Mutating a minibinder against a ubiquitin-like domain

The target is a ubiquitin-like domain-containing protein from Lolium multiflorum.

Target sequence: MSDRQRVKEEADDGLITIKVQDTDRFRVSYTMRKTDRLQALIDFYYARKPSVTRGSGRFLVDGARMQGWKTPADFNMEDGDEVDVFTDLVGGGGSTTACSMPEQPE

Starting binder sequence: MREALEYLLRKIRAEDEYTQRAMKLYLDEEGNLVVELYDQKLPKLKIGGVVNTKRSNNPEEIEKVVNFMIESIKRDLRKYRRRLRRAQ

Here is the predicted structure of the unmutated complex.
Amino acid sequence: MSDRQRVKEEADDGLITIKVQDTDRFRVSYTMRKTDRLQALIDFYYARKPSVTRGSGRFLVDGARMQGWKTPADFNMEDGDEVDVFTDLVGGGGSTTACSMPEQPE
Amino acid sequence: MREALEYLLRKIRAEDEYTQRAMKLYLDEEGNLVVELYDQKLPKLKIGGVVNTKRSNNPEEIEKVVNFMIESIKRDLRKYRRRLRRAQ
């Protein structure tokens, strides 16, 4: 009956392009499946900007802290969504509260 | 240290009229710059961030981070409003 199932249109396979932007206005785009772990995006960012110490950035999506073991689906991300990286406050030392700080979920 | 932060706060507020009307900027008890965005159309949605100013006295770095955070908060609020309209 449904003879049109060969379609590999946008978003049907769960691919989204995420725009990553940091406090230096450095920008990269990364395409990944909504079910892939976000660690891949994090690793990609550090590979593209080696001047930033690995692990020193805070990655935020819609103001929520992003963890590498989660997926874009966990944050309801859509194609073209943005991730903010805050790196300039690393000199703050033991504090990780450098940027957007909504009420953190438990 | 605090004098430089107060100067930046005044300068940022003077340059962005939307920020003056919809956003609160203040220092918390630990000396961190708190940025909160208020939207009268939403039930006190708390969207904001904290800039750790204890480790940096460089006004240029602080201003850069604050401006970036303000832009990010405005984008997040716009996206939230758009989603709210779809739900109606």

Every structure and binding outcome here is a computed prediction, not a measurement.

Predicted binding after mutating the binder's Gly48 to Val and Val51 to Met is on par with that of the starting design. Neither version can be placed reliably on the target, so contacts say nothing about these loop and strand positions. The starting design remains the incumbent, the best design so far.

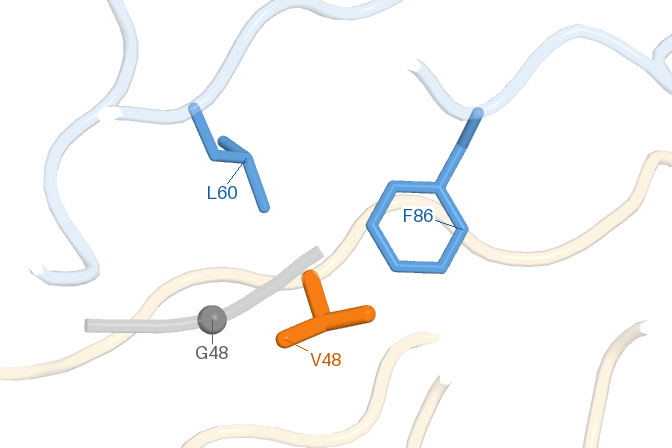
Gly48 to Val near target Leu60 and Phe86, with the old side chain gray, the new one orange and target residues blue. Dashes in these pictures mark polar contacts in a single prediction; a bond that most other predictions lack is treated as absent in the text.

The variant carrying Met69 to Ile and Arg75 to Asn, both in the binder's third helix, is predicted to underperform the incumbent. Its placement is again uncertain, leaving the decline unexplained.

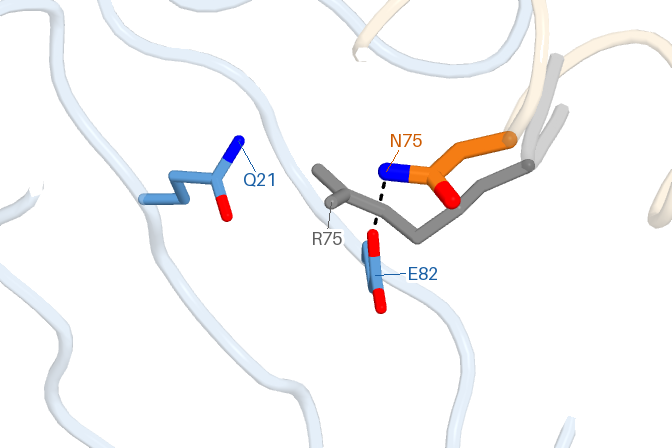
Arg75 to Asn, with target Gln21 and Glu82.

Following Asn67 to Asp and Asp76 to Asn in the same helix, predicted affinity increases. The binder now takes a defined position, with Asp67 grazing target Arg25 and Asn76 resting against target Asp62. A neutral amide plausibly suits that acidic neighbor better than a carboxylate, although this variant cannot separate the two mutations. Both pass into the new incumbent.

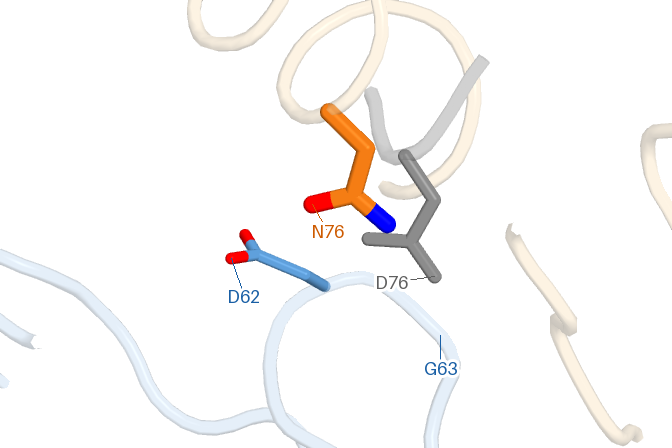
Asp76 to Asn, with target Asp62 and Gly63.

With Arg55 to Val in the binder's third strand, modeled binding is about the same as for the incumbent. Arginine only brushes target Leu89 and Val90, whereas valine settles against Leu89. The binder shifts and loses other contacts, including its Glu30 salt bridge to target Arg58, so gains and losses may cancel. Arg55 stays.

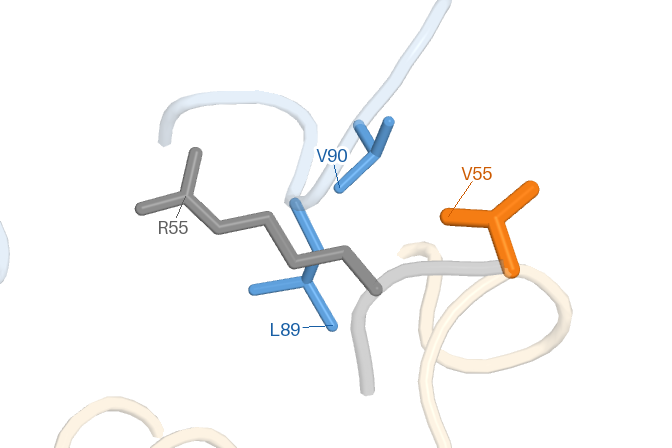
Arg55 to Val, with target Leu89 and Val90.

Once Phe68 to Asn and Glu71 to Leu are introduced, the binder is expected to bind far more loosely. In the incumbent, these third-helix residues work side by side: Phe68 lies across target Gln21, Asp22, Thr23, Arg25, Asp84 and Phe86, and Glu71 forms a salt bridge with Arg25. Without the ring and the charge, the binder has no dependable placement. Either loss could be responsible.

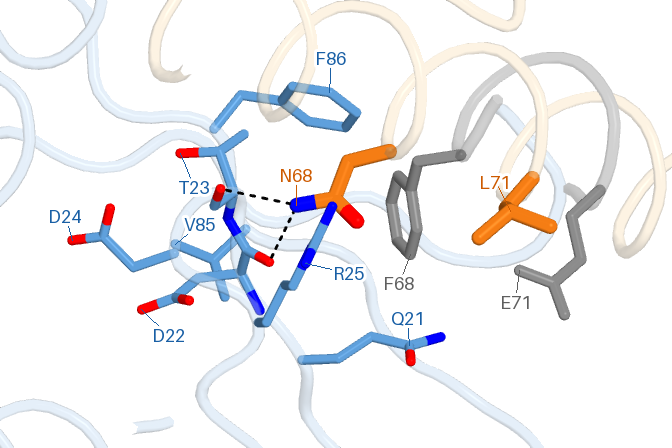
Phe68 to Asn and Glu71 to Leu, with target residues including Thr23, Arg25 and Phe86.

Computed binding after Phe68 to Val and Arg86 to Ala is worse than that of the incumbent. Valine reaches only target Thr23, and alanine cannot replace the salt bridge from Arg86, at the helix's far end, to target Glu78. Binder Lys79 and Arg83 also lose contacts, suggesting a helix less well seated along its length.

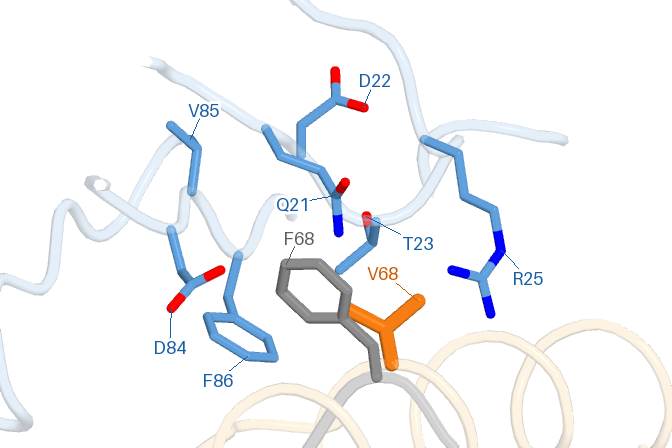
Phe68 to Val, with target residues including Thr23, Asp84 and Phe86.

The variant carrying Phe68 to Gly alone is predicted to fall far short of the incumbent. Removing the side chain leaves no reliable bound arrangement. This marks the phenylalanine as a likely anchor, although glycine may also destabilize the helix.

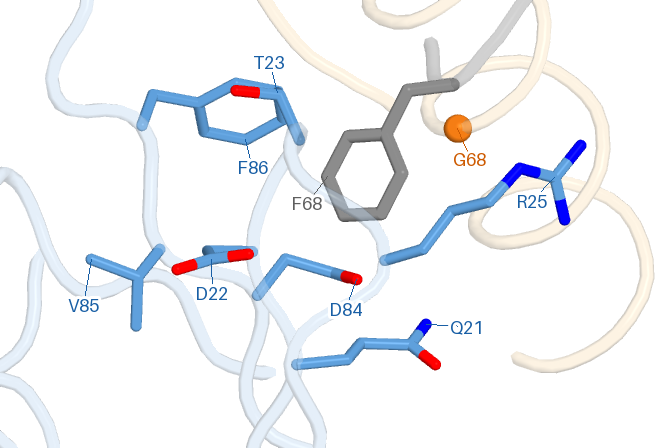
Phe68 to Gly, with target residues including Thr23, Arg25 and Phe86.

Following Lys46 to Leu and Ser72 to Asn, predicted affinity decreases. In the incumbent, the loop residue Lys46 makes backbone hydrogen bonds with target Gly63 and Ala64, while helical Ser72 hydrogen-bonds to target Asp84. The variant's placement is uncertain. Leucine keeps the same backbone groups, so a poor fit of the larger asparagine is a reasonable but untested explanation.

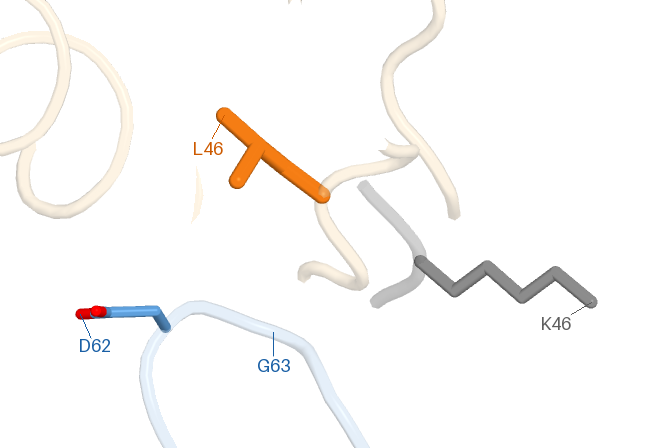
Lys46 to Leu, with target Asp62 and Gly63.

With Arg55 to Lys in place, modeled binding is about as strong as for the incumbent. Lysine keeps the charge and lies against target Asp88 and Leu89, while binder Glu30 again loses its salt bridge. Position 55 appears tolerant, and the incumbent stands.

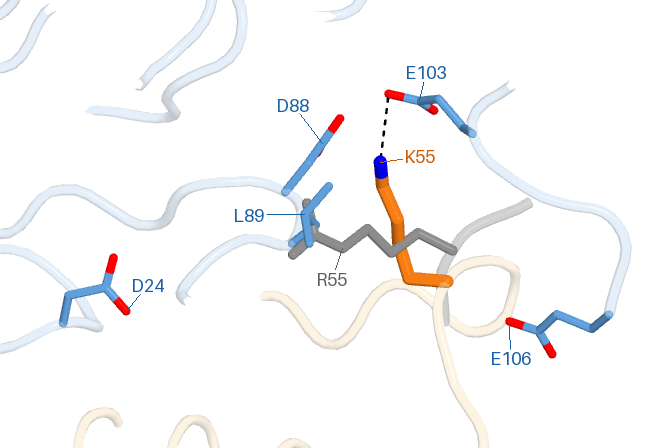
Arg55 to Lys, with target residues including Asp88 and Leu89.

Once Phe68 to Ile and Arg86 to Glu are made, the binder is expected to hold the target more loosely. It shifts, and isoleucine covers only target Thr23 and Phe86 of the ring's former patch. Glu86 carries the wrong charge to pair with target Glu78 and finds no lasting partner. Both changes may contribute.

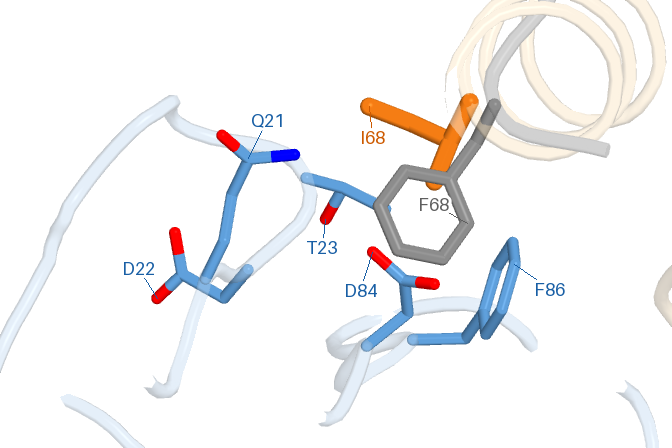
Phe68 to Ile, with target residues including Thr23 and Phe86.

Predicted binding after Glu30 to Phe, in a binder loop, is on par with that of the incumbent. The salt bridge to target Arg58 disappears, and the ring makes no stable contact in exchange. That ion pair seems to be worth little, as is common for exposed ones. The mutation is not kept.

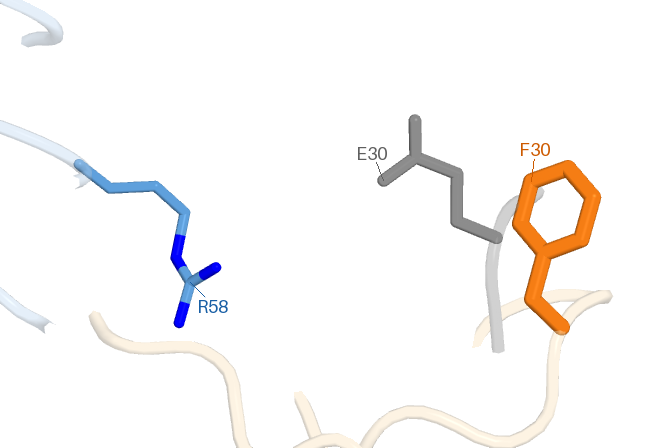
Glu30 to Phe, with target Arg58.

The variant carrying Lys41 to Pro and Asn52 to Tyr is predicted to outperform the incumbent by a wide margin. Loop position 41 has no persistent target contact before or after. On the third strand, Asn52 hydrogen-bonds to target Asp88, whereas Tyr52 lies against target Arg58 and Phe86 and hydrogen-bonds to the Thr87 backbone. Tyrosine suits such a site because it combines a broad ring with a polar tip.

The binder also repositions, bringing its Leu37 onto target Phe86 and forming backbone hydrogen bonds from its Gln40 to target Gly63 and its Val51 to target Arg58. Tyrosine is the more visible contributor, but proline may help by shaping the loop. This variant becomes the incumbent.

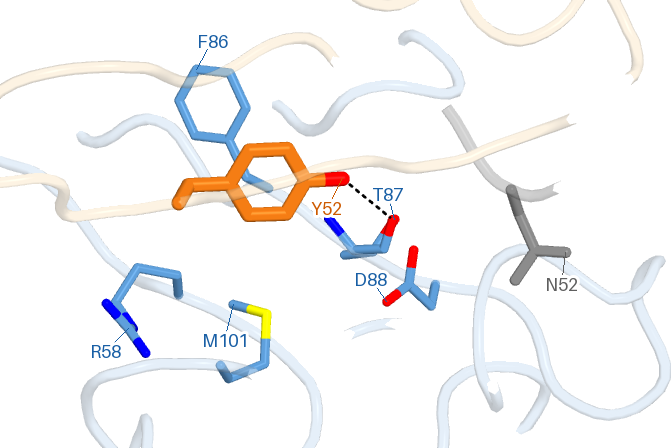
Asn52 to Tyr, with target residues including Arg58, Phe86 and Thr87.

Following the reversion of binder Asn76 to Asp, predicted affinity decreases. The side chain still meets target Asp62, but now places negative charge near both Asp62 and Asp84. The binder shifts, and its Val51 hydrogen bond is lost. Since the two side chains are similar in size, repulsion is the likely cause, supporting a role for Asn76 in the earlier gain.

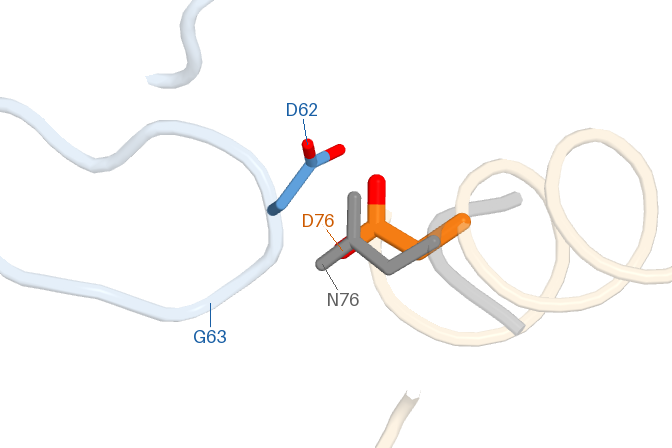
Asn76 to Asp, with target Asp62 and Gly63.

With Leu42 to Phe and Lys79 to Phe in place, modeled binding is much weaker than for the incumbent. Loop position 42 loses only a glancing contact with target Asp62. Helical Lys79, however, gives up salt bridges to target Asp62 and Asp81 for a ring that merely skims them, and binder Arg83 parts from target Glu78. Lost charge pairing probably matters most, though neither mutation is tested alone.

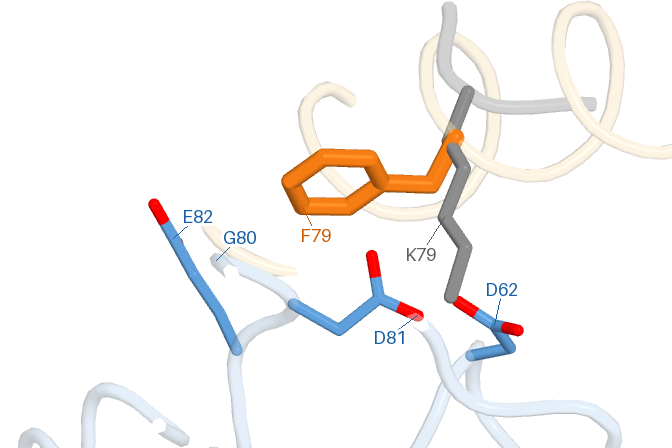
Lys79 to Phe, with target residues including Asp62, Asp81 and Glu82.

Once Lys54 to Gly is made in the third strand, the binder is expected to bind more tightly. The mutation sacrifices a salt bridge to target Asp88, and glycine only brushes target Leu89. Yet the binder shifts so that its Ser56 meets Leu89 and hydrogen-bonds to the target's Val90 backbone, while its Lys64 reaches target Thr23. Removing the side chain may let the strand settle closer, repaying the loss of both the salt bridge and the Val51 hydrogen bond. Gly54 joins the incumbent.

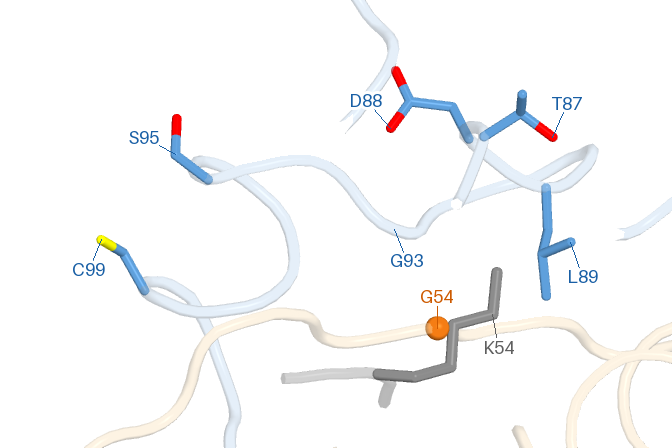
Lys54 to Gly, with target residues including Asp88 and Leu89.

Computed binding after Gly54 to Glu and Ile62 to Leu is worse than that of the incumbent. Helical position 62 grazes target Leu89 either way. Glu54 leans on Leu89 but puts like charge beside target Asp88, and the shifted binder loses its Ser56 contacts. Both lysine and glutamate at 54 lack those contacts, suggesting that bulk matters as well as charge.

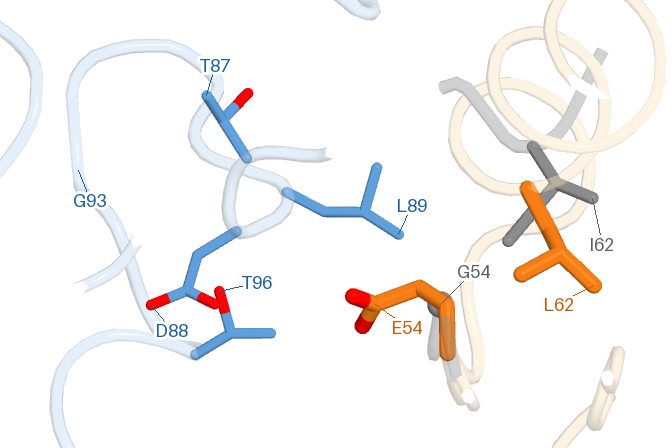
Gly54 to Glu and Ile62 to Leu, with target residues including Asp88 and Leu89.

The variant carrying Arg55 to Gln and Val65 to Trp is predicted to underperform the incumbent greatly. Gln55 loses arginine's light contacts with the target's tail. Helical Val65 rests on target Thr23 and Leu89; tryptophan adds Phe86 and a hydrogen bond to the Thr87 backbone. However, the binder moves, pulling its Leu37, Gln40 and Val51 off target Phe86, Gly63 and Leu60, respectively. Given the earlier tolerance at 55, an oversized tryptophan is the likelier cause.

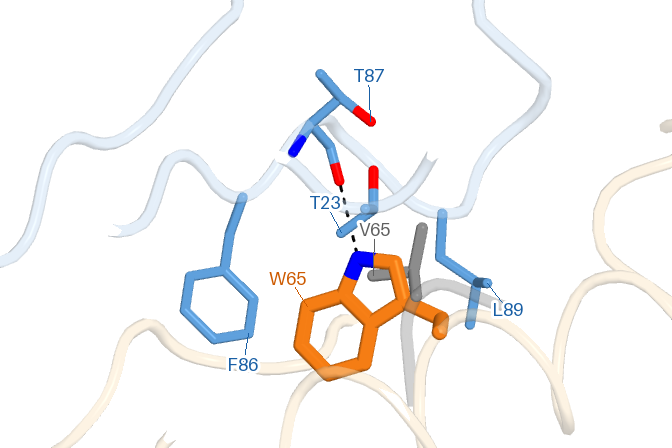
Val65 to Trp, with target Thr23, Phe86, Thr87 and Leu89.

Following Phe68 to Leu, predicted affinity decreases. Leucine retains most of the ring's neighbors but misses target Arg25, while binder Val51 and Arg83 lose contact with target Arg65 and Glu78, respectively. Hydrophobicity alone seems insufficient here; the ring's reach and flat shape probably count too.

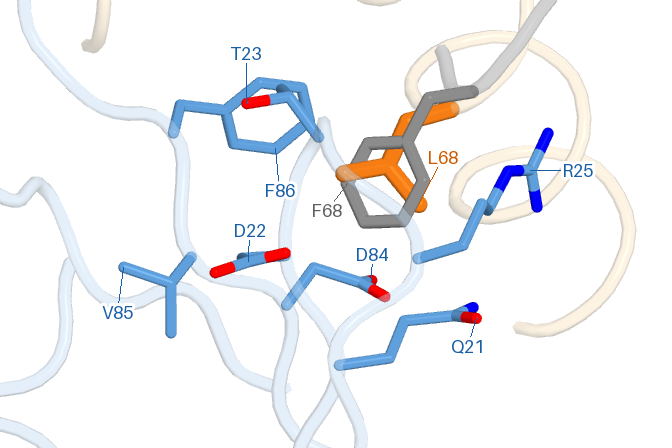
Phe68 to Leu, with target residues including Thr23, Arg25 and Phe86.

The best design overall therefore carries Lys41 to Pro, Asn52 to Tyr, Lys54 to Gly, Asn67 to Asp and Asp76 to Asn. It has a confidently modeled interface and is predicted to bind far better than the starting design.

Final binder sequence: MREALEYLLRKIRAEDEYTQRAMKLYLDEEGNLVVELYDQPLPKLKIGGVVYTGRSNNPEEIEKVVDFMIESIKRNLRKYRRRLRRAQ

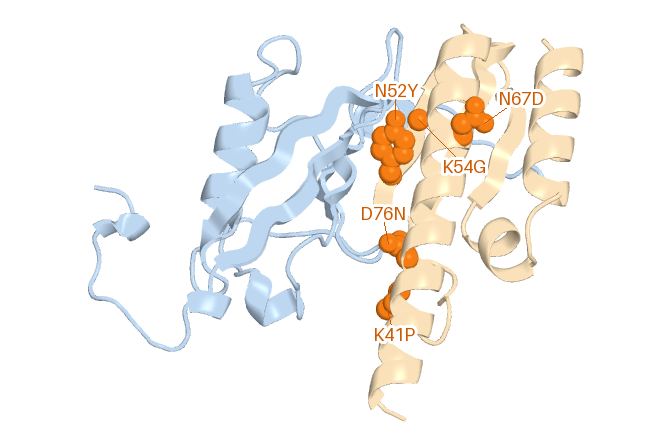
The final complex, with the target pale blue, the binder pale orange and side chains that differ from the start as orange spheres.

The predictions favor a binder whose third helix is anchored by Phe68 on the patch around target Thr23, Arg25 and Phe86. Binder Tyr52, Leu37 and Met69 complete the cover of Phe86, and a compact Val65 fits beside target Leu89. Along the helix, Glu71 pairs with target Arg25, Ser72 hydrogen-bonds to target Asp84, and basic Arg75, Lys79, Arg83 and Arg86 answer the target's acidic Asp62, Glu78, Asp81, Glu82 and Asp84. Binder position 76 favors neutral asparagine over aspartate, and glycine at 54 appears to let Ser56 reach the target's backbone.

The models argue against smaller residues at binder position 68 and negative charge at 76. Less certainly, because the mutations come in pairs, they also disfavor a long or acidic side chain at 54 when it displaces Ser56, great bulk at 65, and loss of positive charge at 79 or 86.